Our target is shikimate kinase from Oceanospirillales.

Its sequence: MYFIIIFGPPAVGKMTVGLEVERLTGIKLFHNHATIEPVLKFFEFGSPPFRRLVDSFRLQMFNEVAGSDLRGLIFTFVWDLDDDFDREFVIESCAPFKSIGAEIALVELSADLDIRLVRNQLPDRLAAKPSKRNIDSSENDLIFLEKNYRLNSSGDNIQVPYTHISIDSSKLSASQTALIIIDKLKLPLASA

Our starting minibinder: MERYEAALDALRSPEEYAAFLREFLDDLWAEELLEAVRRMAVFEGDSPEDARRRAGREVRQYV

Structure prediction before any mutation:
């Protein structure tokens, strides 16, 4: 079984790459935004019931997948690498998979801000994140996050006991990036 | 932040934060959303540091 966390800044292509890895391997994508939109229909963003539902659903999904006959799971995360709480969340997310001897990998994506600003406007991203249809607001958000958080390791140790690979996707398609991930991690193809 | 600072300063209860977020979520920038969520968490009993870190994580996954 495989557990893969694709991490990196907004609009770096985490979901698009995750979908390509799923298509090629049959390892299913459960992206970080998947739980947010259903809960927002009922509870305000950041409220206690919102936080409890989003956090508990993610942890229950990880536990259920780890106990299943699925090939594995791909999760996405925007990781503040200077925040111990985010590192603890990554460790906690991996724990059910570690307990069953699953292969765990942390796949870091990076891309130049100019490239990410272009990717932010792509139809597939806008369809997956309906709240991001205001391009001016979402561009300001990418710049704010770039300024205020360390979202890529820049070659530093990320201080977790799992395989870590880094890919600069600035000049790569989502398919090219997915093929690199599959090769580096020796992931099984769905048709094999 | 300037466009919502006075409105945020006027909020006095969890119910008022809920009403603000319900009305303005789609209009808020990440910085404004982070500040609103951070303030709500402090009203709910979080330390200022825990509120900032938790709000930051939630906003990063949303944007």

Every structure and binding effect here is computed rather than measured, and may be mistaken.

We begin with E58D in the binder's fourth helix, and against the starting design the predicted advantage goes to the variant. E58 rests against the target's F45 and R51. The shorter aspartate keeps F45 and forms a salt bridge with R51, while the binder's E44 loses its own bridge to that arginine. Presumably the charge is better placed here. This becomes our reference, the design to beat.

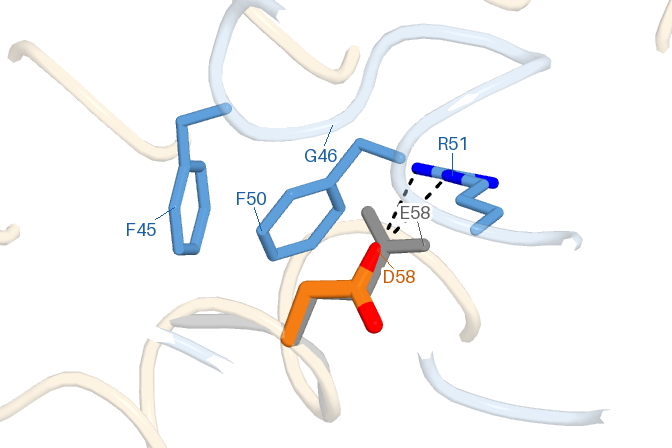
E58D beside the target's F45 and R51, with the old side chain gray, the new one orange and target residues blue. These views use one predicted model apiece and draw its polar contacts as dashes; only those that persist from model to model count as bonds in the text.

Next is E5Q/W29E/V37R, and predicted affinity worsens. Position 5 makes no steady contact either way, and E29, in a loop, adds a hydrogen bond to the target's N140. In helix 3, R37 gives up valine's packing on the target's F45 and brings a positive charge near R51. That looks suspicious, but three simultaneous mutations leave the cause open.

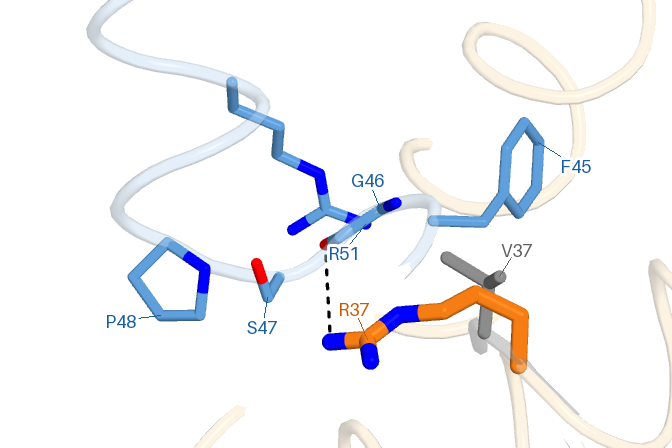
V37R near the target's F45, G46 and R51.

With R53F/R54D, the binder is predicted to underperform the reference badly. In helix 4, R53 lies against the target's F85 and R54 against R51. An acid facing R51 sounds attractive, but the variant has no reliable modelled placement, so we have no new contacts to explain the drop.

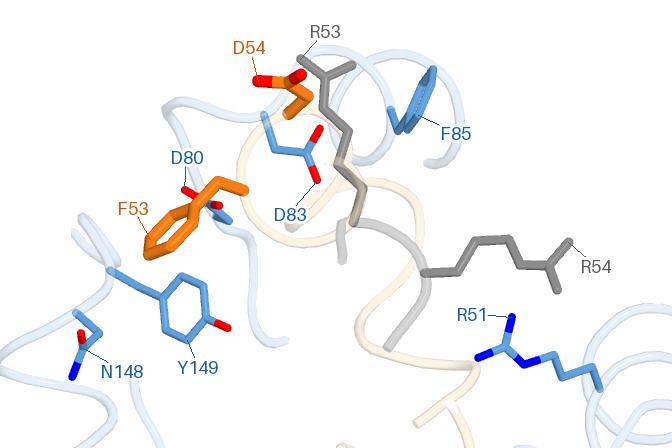
R53F/R54D laid onto the earlier design's pose, near the target's R51 and F85.

If we test E31L/L34M/V63F, it should come out behind the reference. Positions 31 and 34, in helix 3, both stay on the target's F144. At the binder's C-terminus, phenylalanine loses valine's contacts with the target's P10 and L145 and touches K132 instead. The ring may fit poorly, though its effect isn't isolated.

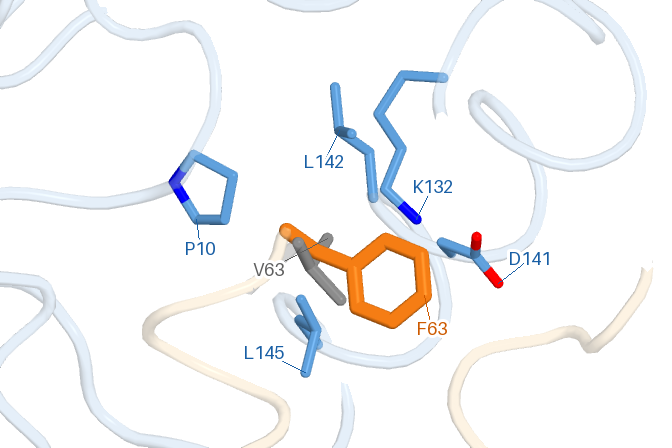
V63F among the target's P10, K132, D141 and L145.

Set E31L/Y62F against the reference, and the predicted advantage stays with the reference. L31 still touches the target's F144. At the end of helix 4, F62 preserves the tyrosine's packing on the target's I36, L40 and F45, but a backbone hydrogen bond to K132 disappears. Either mutation could be responsible.

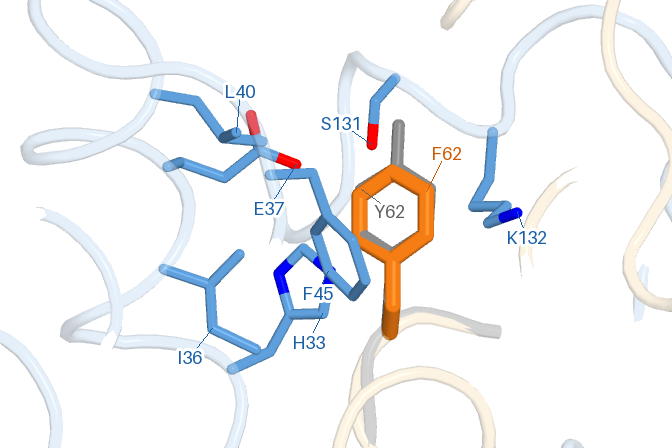
Y62F by the target's I36, L40, F45 and K132.

Now V37R alone, and predicted affinity falls sharply. Arginine still touches the target's F45 and G46, and even hydrogen-bonds to the G46 backbone. But it sits near the target's R51, and the binder's M40 loses hold of G46 and S47. Repulsion and bulk probably outweigh the new bond.

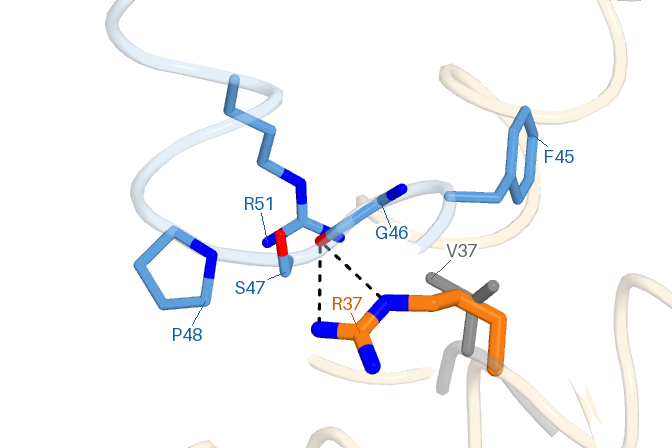
V37R beside the target's F45, G46, S47 and R51.

With L25Y, in helix 2, the binder is expected to perform like the reference. Both side chains cover the target's L40 and F45, while the binder's Y62 trades I36 and L40 for K132. The ring seems tolerated without adding anything, so leucine stays.

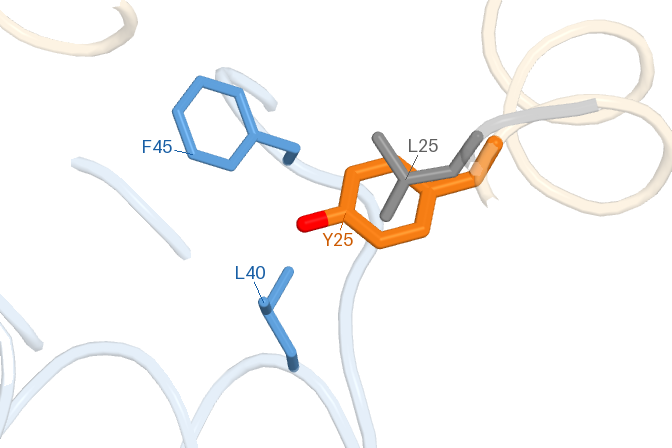
L25Y against the target's L40 and F45.

Try L34F/Q61D, and it should finish ahead of the reference. F34 takes over leucine's contact with the target's F144. In helix 4, D61 leaves the target's F77 and V78, keeps hydrogen bonding to N32, touches I36 and forms a salt bridge with R58. That charge pair is a plausible explanation, but the aromatic pairing may help too. Both mutations enter the new reference.

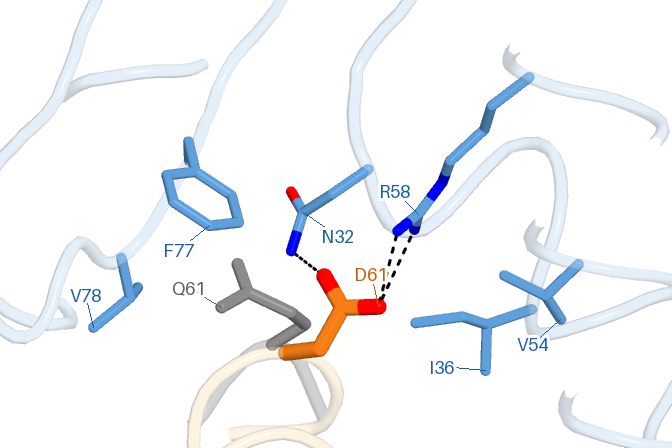
Q61D among the target's N32, I36, R58, F77 and V78.

V63I against this reference is a predicted tie. Like valine, isoleucine nestles against the target's P10, D141 and L145, with backbone hydrogen bonds to R125 and K129. Apparently an extra carbon fits but buys nothing, and we keep valine.

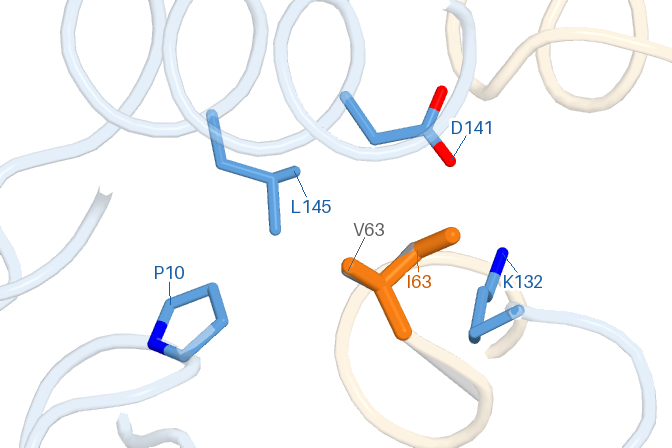
V63I next to the target's P10, D141 and L145.

We see V37R again, on the updated reference, and computed affinity worsens. Arginine again bonds to the target's G46 backbone and approaches R51. The binder's M40, E44 and D58 lose their packing on G46, P48 and R51, respectively, suggesting that it unsettles this whole patch.

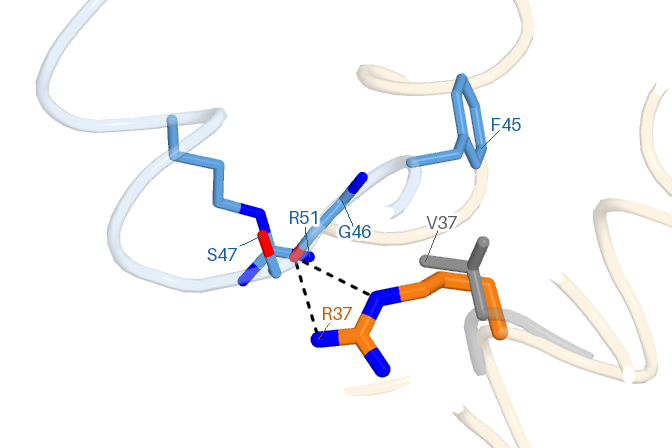
V37R with the target's F45, G46 and R51.

With G56S, in helix 4, the binder is predicted to fall short of the reference. Glycine only grazes the target's Y149, whereas serine packs and hydrogen-bonds there. Meanwhile, the binder's R60 loses its salt bridge to D80, and F34 leaves F144. Even a small side chain may cost more nearby than it gains.

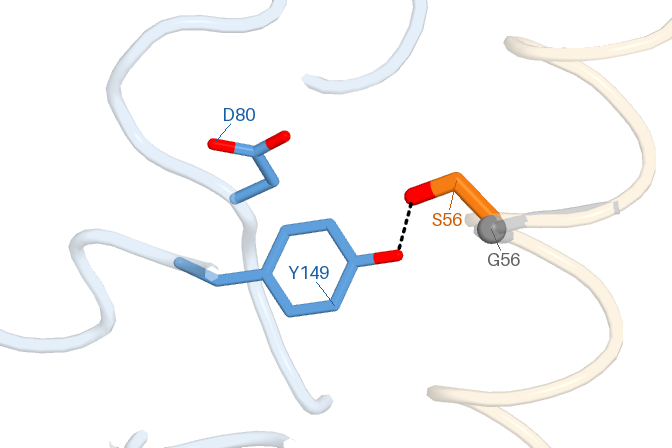
G56S near the target's D80 and Y149.

Test E44M, in the binder's third helix, and it should come out level with the reference. Glutamate and methionine both lean on the target's P48. This glutamate no longer bridges to R51, which may be why its charge is dispensable. The reference stands.

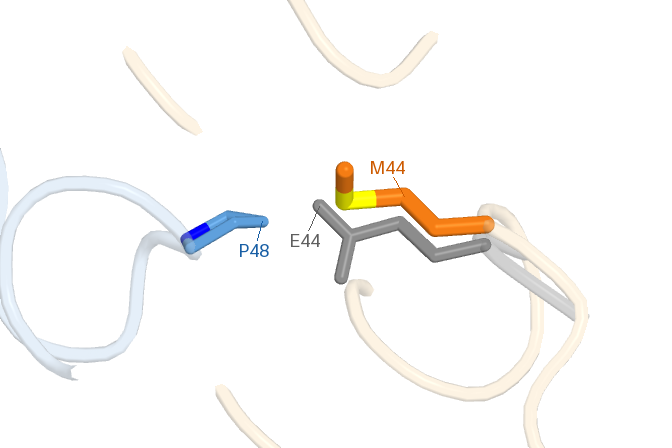
E44M against the target's P48.

For A30Y/R54A/V63W, the predicted advantage goes heavily to the reference. Y30, in helix 3, extends alanine's reach to the target's L145 and Y149, while A54 nearly lets go of R51. W63 gains a hydrogen bond to the target's D141 but loses the backbone bonds to R125 and K129. Two large rings may crowd this corner, though we can't apportion the blame.

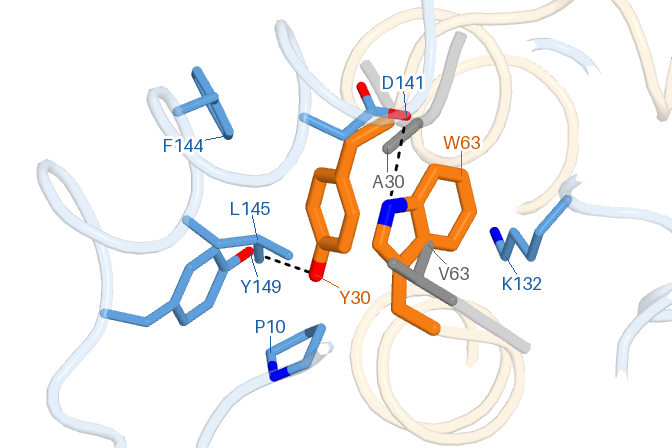
V63W and A30Y around the target's P10, D141, F144, L145 and Y149.

Then comes W29E/V37R, and predicted affinity declines. E29 keeps tryptophan's contacts with the target's S137 and N140 and adds a hydrogen bond to N140. R37 approaches R51, with the same neighbouring losses it causes alone on this reference. The arginine is probably enough to explain the result.

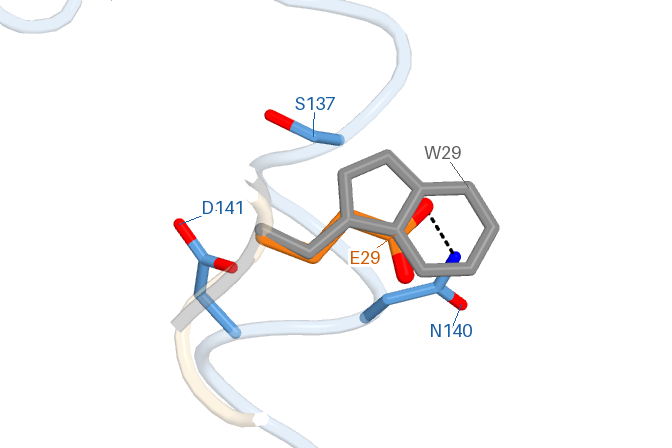
W29E beside the target's S137, N140 and D141.

With E31K, the binder is expected to match the reference. Lysine lies against the target's F144 just as glutamate does, so the contact probably depends on the side chain's carbons more than its charge. We keep glutamate.

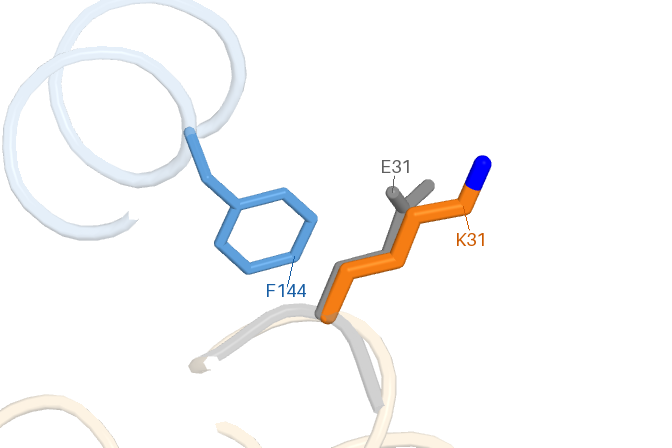
E31K against the target's F144.

If we test E31K/L33G/D61E, it should land far behind the reference. No dependable bound arrangement emerges, so we can only reason from the old contacts. L33G removes a side chain resting on the target's F45 and may weaken helix 3, while D61E lengthens the acid that engages N32 and R58. Since E31K alone is neutral, those two are the likelier causes.

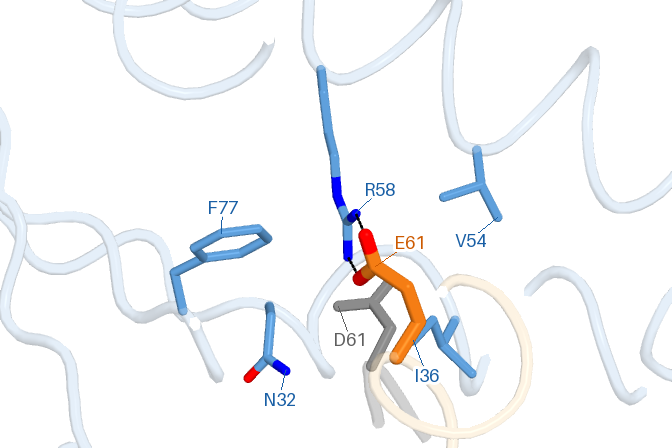
D61E near the target's N32, I36 and R58.

Compare V63E with the reference, and the prediction favors the reference. The backbone hydrogen bonds to the target's R125 and K129 survive, but contact with P10 goes, and the new carboxylate sits near D141. Like charges in a partly hydrophobic spot probably account for the loss.

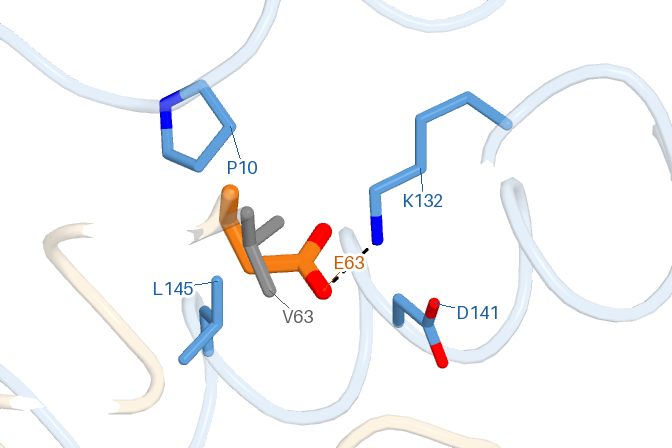
V63E among the target's P10, D141 and L145.

Now W29E/F43A/E44M, and predicted affinity improves. E29 again hydrogen-bonds to the target's N140, M44 stays on P48, and position 43, in helix 3, has no lasting target contact before or after. The binder's Y62 also gains packing on I36. E44M alone is neutral, and the new hydrogen bond may help, but neither W29E nor F43A is tested singly. All three are carried forward.

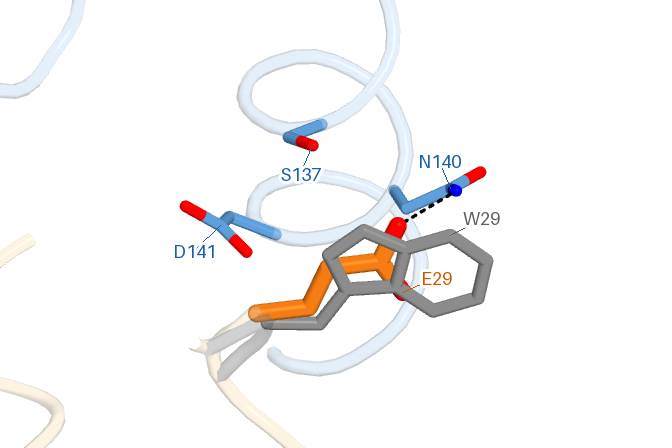
W29E facing the target's S137 and N140.

That makes W29E/L34F/F43A/E44M/E58D/Q61D our best design overall, predicted to bind far better than the start, with a confidently modelled interface.

Its sequence: MERYEAALDALRSPEEYAAFLREFLDDLEAEELFEAVRRMAVAMGDSPEDARRRAGRDVRDYV

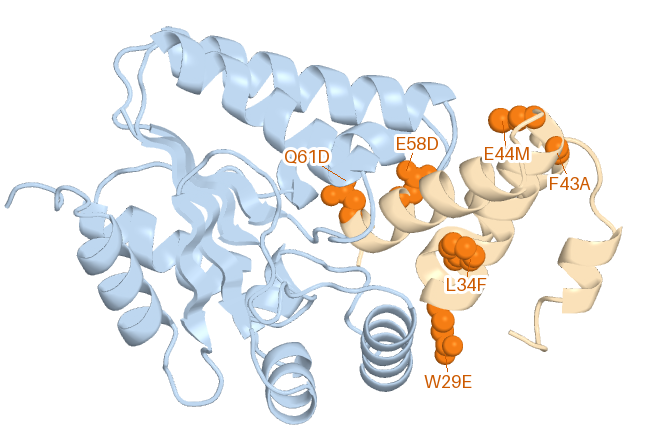
The final complex, with the target pale blue, the binder pale orange and side chains that differ from the start as orange spheres.

So what does this target want? The predictions favor short acids on the binder's fourth helix: D58 facing the target's R51, the one gain we can assign to a single mutation, and probably D61 facing R58. Alongside them, the binder's R57 and R60 pair with the target's acids D55, D80, D83 and D86, although neither arginine is varied here.

The modelled interface also rests on hydrophobic cover. The binder's L25, L33, V37 and Y62 gather around the target's F45, and A30 and F34 meet F144. Position 63 suits valine or isoleucine, with its backbone held by the target's R125 and K129. Glutamate at 29 offers a hydrogen bond to N140, and positions 25, 31 and 44 each tolerate a substitution.

The predictions argue against arginine at binder position 37, glutamate at 63 and serine in place of G56. Less directly, they discourage large rings at 30 and 63, glycine at 33 and replacing the arginines at 53 and 54. Above all, they favor matching charges and preserving neighbouring contacts over adding a hydrogen bond at their expense.